# Mutating a minibinder against a bacterial head-tail adaptor protein

Target, a bacterial head-tail adaptor protein: MYYLRPGNLYKDFVIEPLMAEKSTTGRAATKYDTESRQLLRGVLSDASPEVIERFSQNAHPVTHQIVQRGKPKAKDGDRLILENRAYYVEGVDPLGNLGLYTLYYVQQREDTHNGN

Starting binder: SNLSEEERKELEQDFLDDFPDLSYVFIANKPELAKKLYEIIVENPGDYEKAKDFFLKHKKDFEEIVKRQPPFFKQAFNIALDIIKRLQ

Folding the sequences together gives this model.
Amino acid sequence: MYYLRPGNLYKDFVIEPLMAEKSTTGRAATKYDTESRQLLRGVLSDASPEVIERFSQNAHPVTHQIVQRGKPKAKDGDRLILENRAYYVEGVDPLGNLGLYTLYYVQQREDTHNGN
Amino acid sequence: SNLSEEERKELEQDFLDDFPDLSYVFIANKPELAKKLYEIIVENPGDYEKAKDFFLKHKKDFEEIVKRQPPFFKQAFNIALDIIKRLQ
Repeated sequence: MYYLRPGNLYKDFVIEPLMAEKSTTGRAATKYDTESRQLLRGVLSDASPEVIERFSQNAHPVTHQIVQRGKPKAKDGDRLILENRAYYVEGVDPLGNLGLYTLYYVQQREDTHNGN
Repeated sequence: SNLSEEERKELEQDFLDDFPDLSYVFIANKPELAKKLYEIIVENPGDYEKAKDFFLKHKKDFEEIVKRQPPFFKQAFNIALDIIKRLQ
């Protein structure tokens, strides 16, 4: 067989949905559902130059893109976990709403998902 | 090339096994072509000639995209090219 598997381009991300949670101080706190077992299967790639420029003025610049087959499984504000890396969803593009592919614009942050 | 029929089918399948994954990074950079790739990957999943023709038509774009990615994307691109050359 000639096929190479150079680290498996296709990845399974655990979806951790954004949850609204009232803090004890009355301020809204950002929390994620870490008990989720829902998967998003997609290809992770570094953000294109066009995407970097598009999001360059946002508070949360985009670092990567994920392409998923089918309709969106995650939404803005969710985070996607791959191993000890977290990718925060900054944008969702359902590519013409045809149900064929969904493109996620994500920010990888240095805070790993290791129990914090 | 002097490939047997069985060897040719194996190489075509090797290309078809990897092409969808490589194509998803292409979609991230050329989303306007996503529907065309869906037709190739999902509607015609065993059609090596359609996948090869798309890859070759957009070879420059594939190459430019993978050079900005981790090294294993470039490895996948080079293997795809090598398979095509061996099947010519």

All structures and changes in binding described here are computed predictions, not measurements.

## 1. Glu10Ser/Tyr38Ala

The starting binder is the first working design. Its Glu10, in helix 1, has no lasting target contact, while its Tyr38, in helix 2, rests on target Leu100 and Tyr101. What does shrinking both do?

The mutant is expected to be a much weaker binder, and cannot be placed reliably on the target. Losing the aromatic ring is the likelier cause, though neither mutation is tested alone.

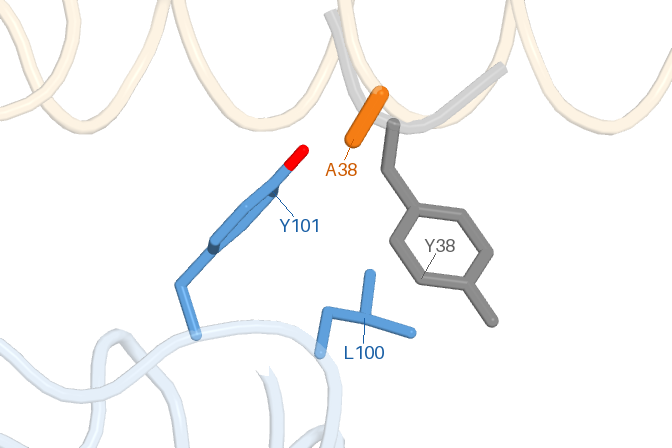
Tyr38Ala overlaid on the earlier pose near target Leu100 and Tyr101, with the old side chain gray, the new one orange and target residues blue. Here and below, any dashes link polar atoms that lie close in one sampled model; a bond that most other predictions lack is treated as absent in the text.

## 2. Asp18Leu/Arg86Gly

Binder Asp18, in helix 1, touches target Tyr3, and binder Arg86, in helix 4, lies against target Tyr2. How do leucine and glycine compare?

They bring a large predicted loss and leave the binding mode uncertain. Glycine removes the side chain beside target Tyr2 and may loosen the helix, but leucine could also contribute.

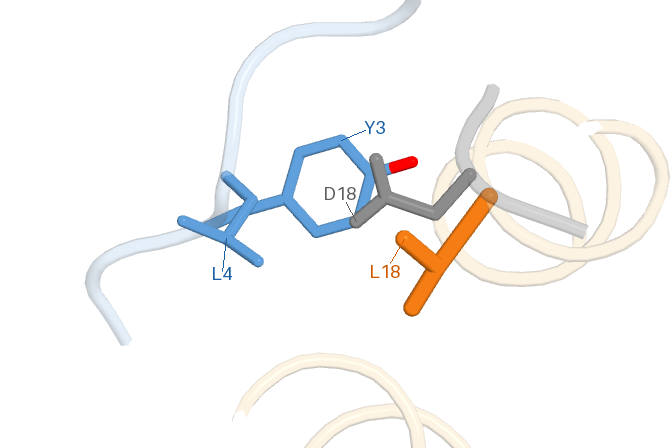
Asp18Leu beside target Tyr3 and Leu4.

## 3. Val25Thr

Binder Val25, in helix 1, meets target Ser45. Does swapping one methyl for a hydroxyl matter?

The calculation strongly disfavors it and finds no dependable pose. Threonine has nearly valine's shape, so the cost may come from burying a polar group.

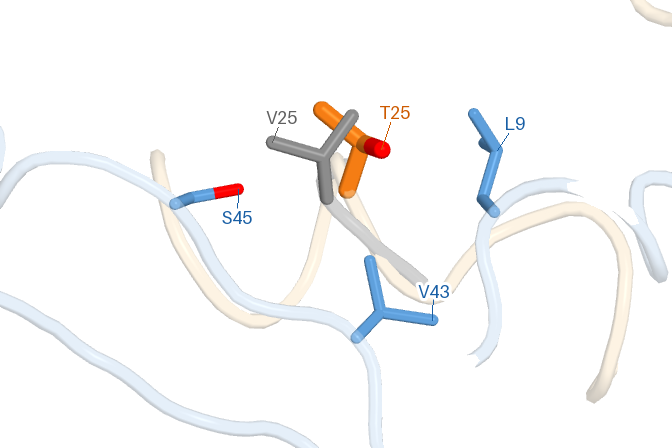
Val25Thr near target Leu9, Val43 and Ser45.

## 4. Arg68Leu/Ile79Leu

Binder Arg68, in helix 3, contacts target Pro49, and binder Ile79, in helix 4, contacts target Tyr2 and Leu4. What happens with leucine at both?

Affinity is expected to fall sharply, and no clear complex emerges. Either arginine's reach or isoleucine's branching could matter.

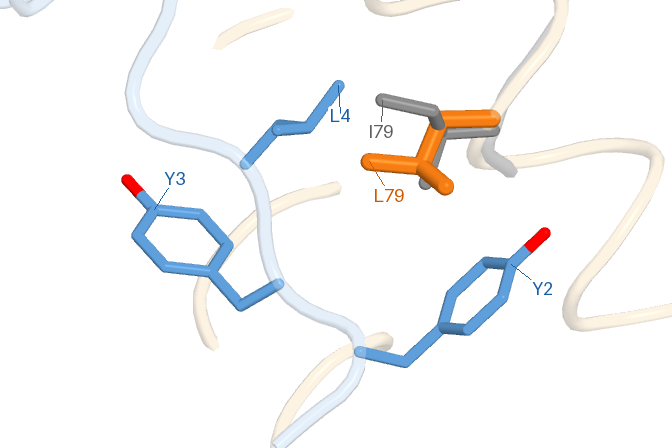
Ile79Leu overlaid on the earlier pose near target Tyr2, Tyr3 and Leu4.

## 5. Leu22Ile/Arg86His

Binder Leu22, in helix 1, grazes target Leu9, and binder Arg86 lies against target Tyr2. What follows from isoleucine and histidine here?

The pair is predicted to be very damaging, with no settled pose. Both mutants lacking Arg86 fare poorly, which hints at a role for it, but each carries a second mutation.

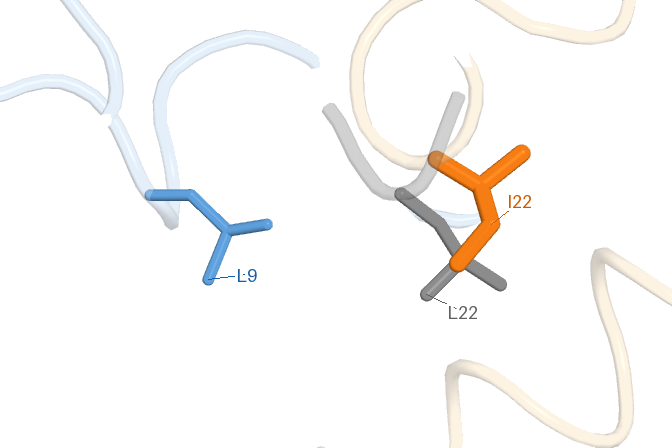
Leu22Ile beside target Leu9.

## 6. Asp18Glu/Ala28Leu

Binder Asp18 touches target Tyr3. Binder Ala28, in helix 1, sits against target Gln65 and hydrogen-bonds to it through its backbone. How does enlarging both side chains play out?

The result is a large predicted loss and an unresolved interface. Such a close backbone approach probably leaves little room for leucine, although glutamate cannot be cleared.

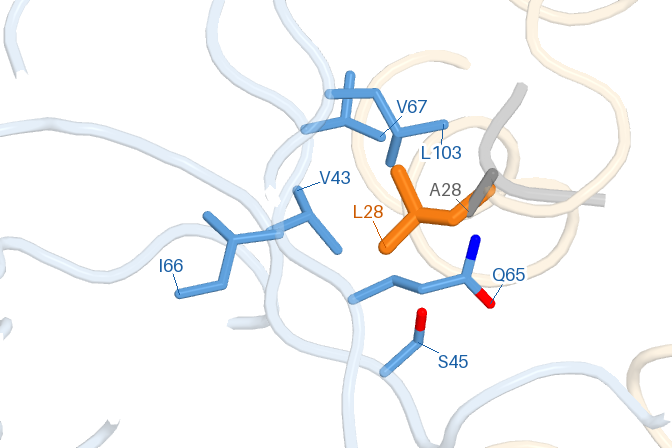
Ala28Leu overlaid on the earlier pose near target Val43, Ser45, Gln65 and Val67.

## 7. Tyr38Phe/Phe73Leu

Binder Tyr38 rests on target Leu100 and Tyr101, and binder Phe73, in helix 4, covers target Leu9 and Val43. What is the effect of dropping a hydroxyl from one and the ring from the other?

This is expected to reduce affinity greatly, and the placement becomes unreliable. Leucine may underfill the hydrophobic patch, or the hydroxyl may matter.

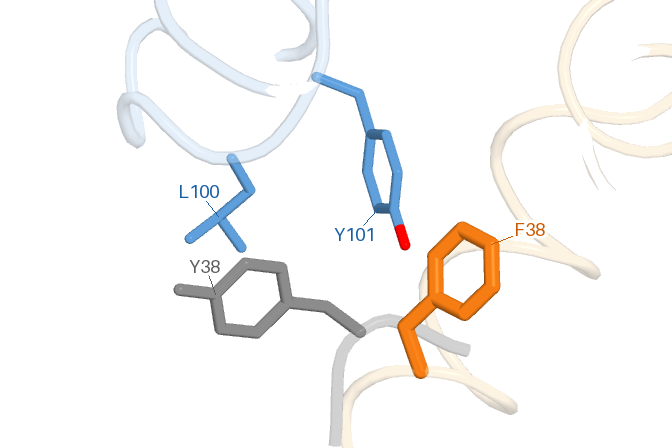
Tyr38Phe overlaid on the earlier pose near target Leu100 and Tyr101.

## 8. Gln69Met

Binder Gln69, in a loop, touches target Ser45 and Asp46 and hydrogen-bonds to the latter's backbone. How does methionine compare?

It is strongly disfavored by the calculation, with no trustworthy pose. Methionine is similar in length but cannot donate a side-chain hydrogen bond, which likely explains the loss.

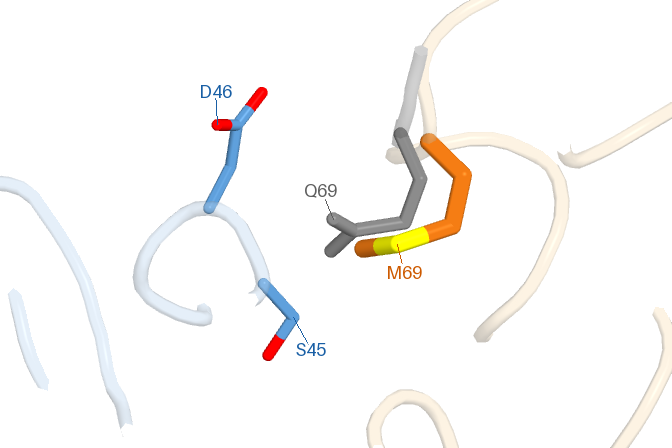
Gln69Met overlaid on the earlier pose near target Ser45 and Asp46.

## 9. Tyr24Ile

Binder Tyr24, in helix 1, lies among target Tyr10, Val43, Val67 and Tyr101. What does isoleucine do here?

It is expected to make a far weaker binder, whose position is uncertain. A short aliphatic side chain probably cannot span the surface that the ring covers.

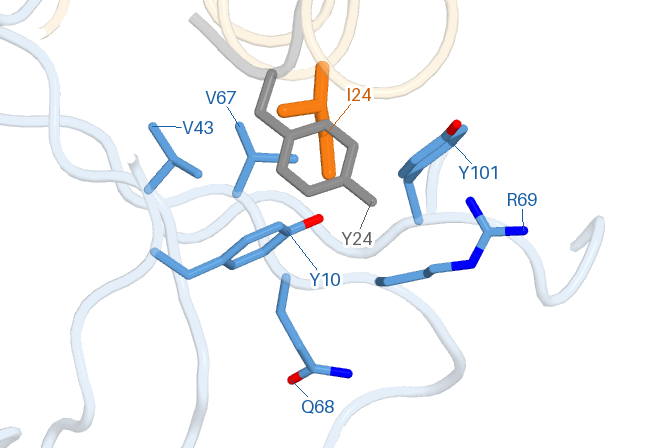
Tyr24Ile among target Tyr10, Val43, Val67 and Tyr101.

## 10. Glu10Arg/Asp18Phe

Binder Glu10 has no lasting target contact, and binder Asp18 touches target Tyr3. What comes of a charge reversal and a new ring?

The pair is expected to enhance affinity, and this mutant becomes the working design. Phe18 lies against target Leu4, Arg5 and Pro6, while Arg10 finds no steady partner. Binder Tyr24 gains target Gln68, though binder Asp21 and Val25 lose target Tyr10 and Ser45, respectively. The ring's nonpolar contact is the likelier source of the gain, but it is not isolated.

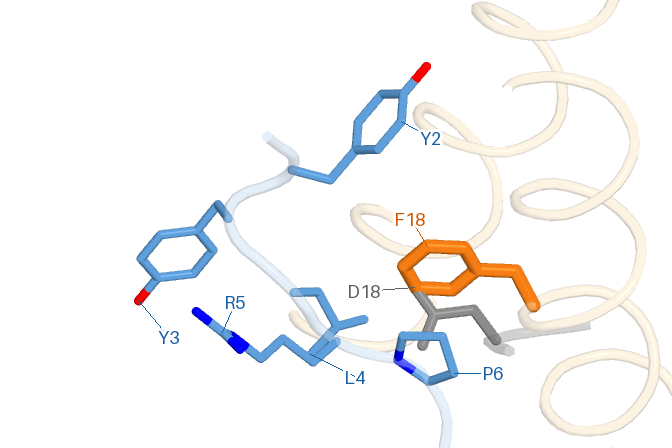
Asp18Phe beside target Tyr3, Leu4, Arg5 and Pro6.

## 11. Phe18Gln/Tyr24Leu

Binder Phe18 covers target Leu4, Arg5 and Pro6, and binder Tyr24 meets target Tyr10, Val43, Val67, Gln68 and Tyr101. How do glutamine and leucine fare in their places?

A large predicted loss follows, with no well-defined complex. This fits the Tyr24Ile result, though losing the ring at 18 may add to it.

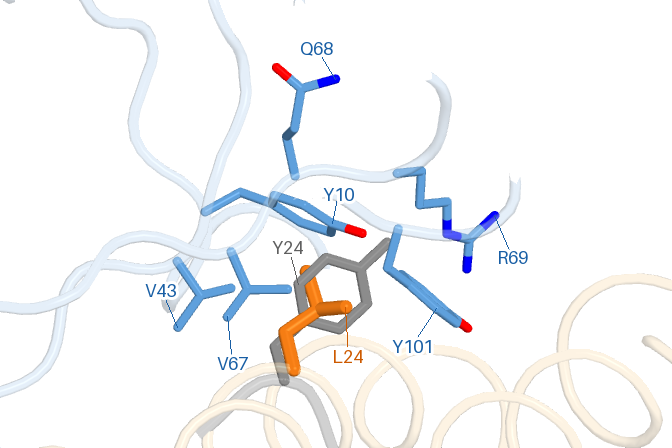
Tyr24Leu among target Tyr10, Val43, Val67, Gln68 and Tyr101.

## 12. Asp21Val

Binder Asp21, in helix 1, now hydrogen-bonds to the backbone of target Gly7 and touches target Leu9. What happens when valine takes over?

The mutation is predicted to be advantageous and joins the working design. Val21 nestles against target Pro6, Leu9 and Tyr10, and binder Val25 regains target Ser45, while binder Asp17 eases off target Pro6 and binder Phe18 leaves target Arg5. These largely nonpolar surroundings probably suit valine better than a carboxylate, even at the price of a hydrogen bond.

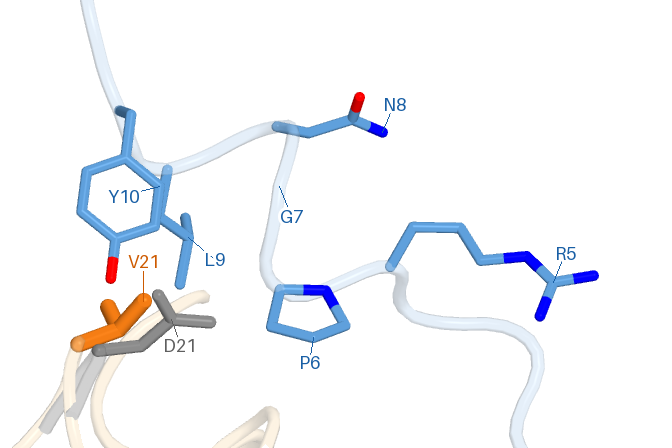
Asp21Val near target Pro6, Gly7, Leu9 and Tyr10.

## 13. Asp17Asn/Tyr38Gln

Binder Asp17, in helix 1, only brushes target Pro6, while binder Tyr38 rests on target Leu100 and Tyr101. What do two amides do?

They are expected to reduce affinity. Asn17 settles against target Pro6 and Gln38 keeps both of tyrosine's partners, but binder Lys35 loses target Leu100. Glutamine may cover this patch less well than tyrosine, though asparagine's share is unknown.

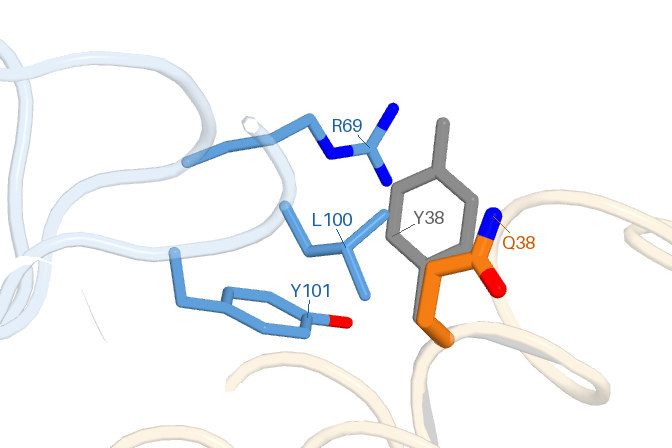
Tyr38Gln near target Arg69, Leu100 and Tyr101.

## 14. Gln75Glu

Binder Gln75, in helix 4, skims target Tyr3 and Leu4. Does a negative charge change anything?

Predicted affinity stays about the same, and the mutation is not kept. Glu75 leans on target Leu4 but gains no charged partner, which may explain the indifference.

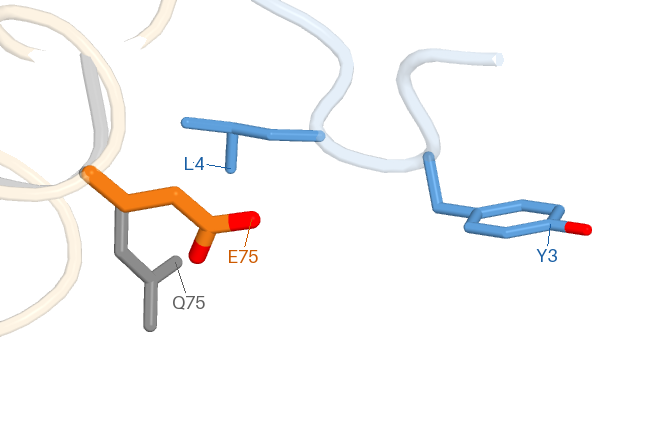
Gln75Glu beside target Tyr3 and Leu4.

## 15. Asp14Glu/Phe18Tyr

Binder Asp14, in helix 1, now just reaches target Tyr2, and binder Phe18 covers target Leu4 and Pro6. What do an extra methylene and a hydroxyl bring?

The pair is predicted to be tolerated without clear benefit, so the working design stands. Glu14 contacts target Tyr2, and Tyr18 keeps the ring's contacts while hydrogen-bonding to the backbone of target Leu4. That bond may merely replace one to water.

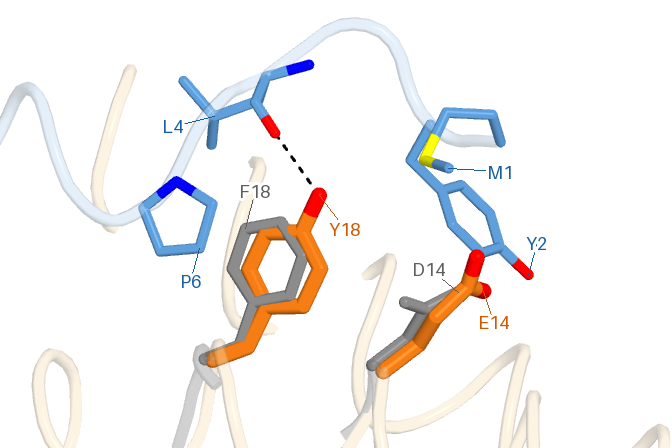
Phe18Tyr and Asp14Glu near target Met1, Tyr2, Leu4 and Pro6.

## 16. Asp17His

Binder Asp17 brushes target Pro6. How does an imidazole ring compare?

The calculation is essentially indifferent, and Asp17 stays. His17 makes fuller contact with target Pro6, as Asn17 does, but this contact seems to count for little.

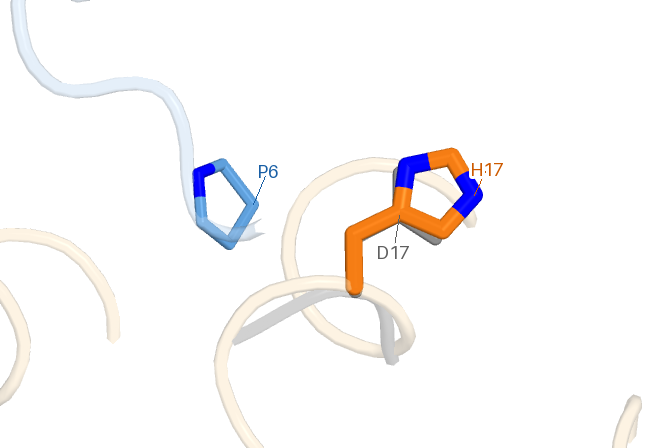
Asp17His beside target Pro6.

## 17. Val21Lys/Ala76Pro

Binder Val21 sits against target Pro6, Leu9 and Tyr10, and binder Ala76, in helix 4, lightly touches target Leu4 and Leu9. What results from lysine and proline?

The mutant is expected to be a much weaker binder, with no convincing pose. Lysine returns a charge to a nonpolar site and proline can distort a helix, so either could be responsible.

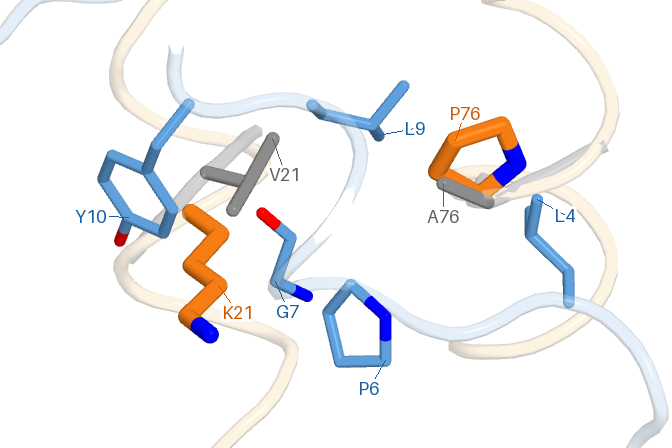
Val21Lys and Ala76Pro overlaid on the earlier pose near target Leu4, Pro6, Leu9 and Tyr10.

## 18. Pro20Asp

Binder Pro20, in helix 1, makes glancing contact with target Tyr10. What does aspartate do here?

It gives a predicted gain and enters the working design. Asp20 hydrogen-bonds to target Tyr10 and forms a salt bridge with target Arg69. The backbone of binder Val21 also bonds to target Tyr10, and binder Asp17 closes on target Pro6. The charge probably helps because it has partners, and removing proline may also relax the helix.

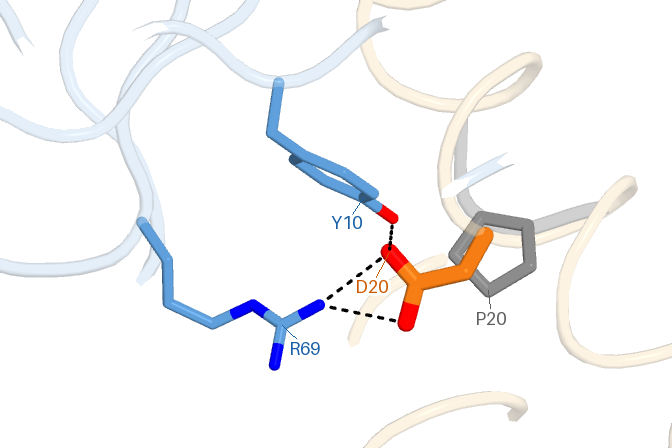
Pro20Asp near target Tyr10 and Arg69.

## 19. Ile41Val/Phe72Leu

Binder Ile41, in helix 2, grazes target Arg69 and Tyr101, and binder Phe72, in helix 4, rests on target Leu9. What does trimming both do?

The pair is predicted to be roughly neutral and is not carried forward. Val41 still grazes target Arg69 and Leu72 keeps target Leu9, though binder Asp20 loses its hydrogen bond to target Tyr10. Smaller hydrophobic residues apparently suffice here.

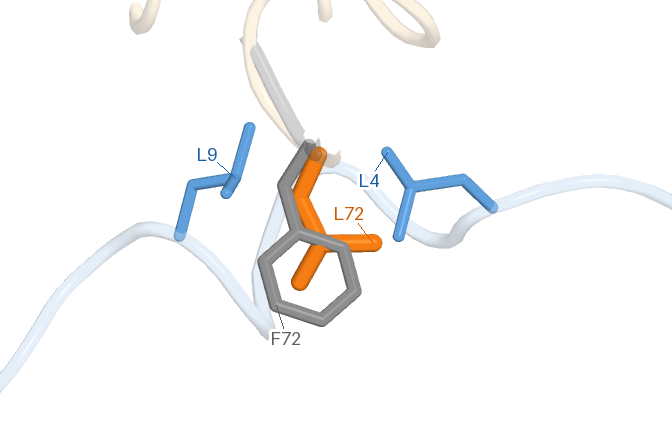
Phe72Leu near target Leu4 and Leu9.

## What this target wants from a binder

The best design carries Glu10Arg/Asp18Phe/Pro20Asp/Asp21Val. It has a confidently modelled interface and is expected to be a much stronger binder than the start.

Final binder: SNLSEEERKRLEQDFLDFFDVLSYVFIANKPELAKKLYEIIVENPGDYEKAKDFFLKHKKDFEEIVKRQPPFFKQAFNIALDIIKRLQ

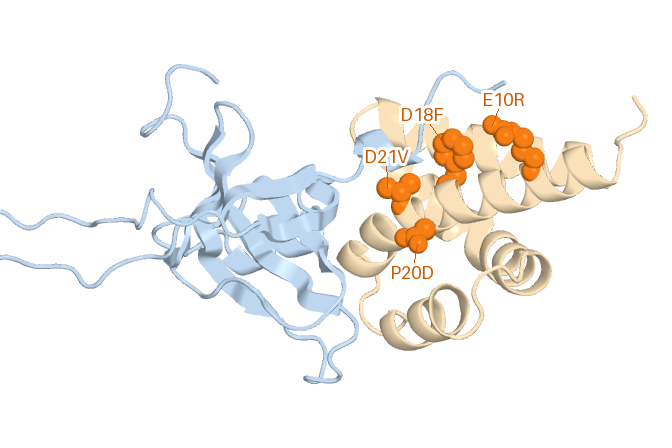
The whole final complex, with the target pale blue, the binder pale orange and side chains that differ from the start as orange spheres.

The predictions favor a largely nonpolar face on binder helix 1: an aromatic ring at 18 over target Leu4 and Pro6, valine at 21 against target Leu9, Tyr10 and Val43, tyrosine at 24 reaching from target Tyr10 to Tyr101, and valine at 25 by target Ser45. They favor polar groups that have partners, notably binder Asp20 facing target Arg69 and binder Gln69 bonding to the backbone of target Asp46.

Paired mutations give less certain support for keeping binder Ala28 small, Tyr38 against target Leu100 and Tyr101, Phe73 over target Leu9 and Val43, and Ile79 and Arg86 beside target Tyr2. Binder positions 14, 17, 41, 72 and 75 accept at least one substitution with little predicted change.

The calculations argue against an aliphatic residue at binder position 24, a charge at 21, a hydroxyl at 25, loss of the hydrogen-bond donor at 69 and, more tentatively, proline at 76.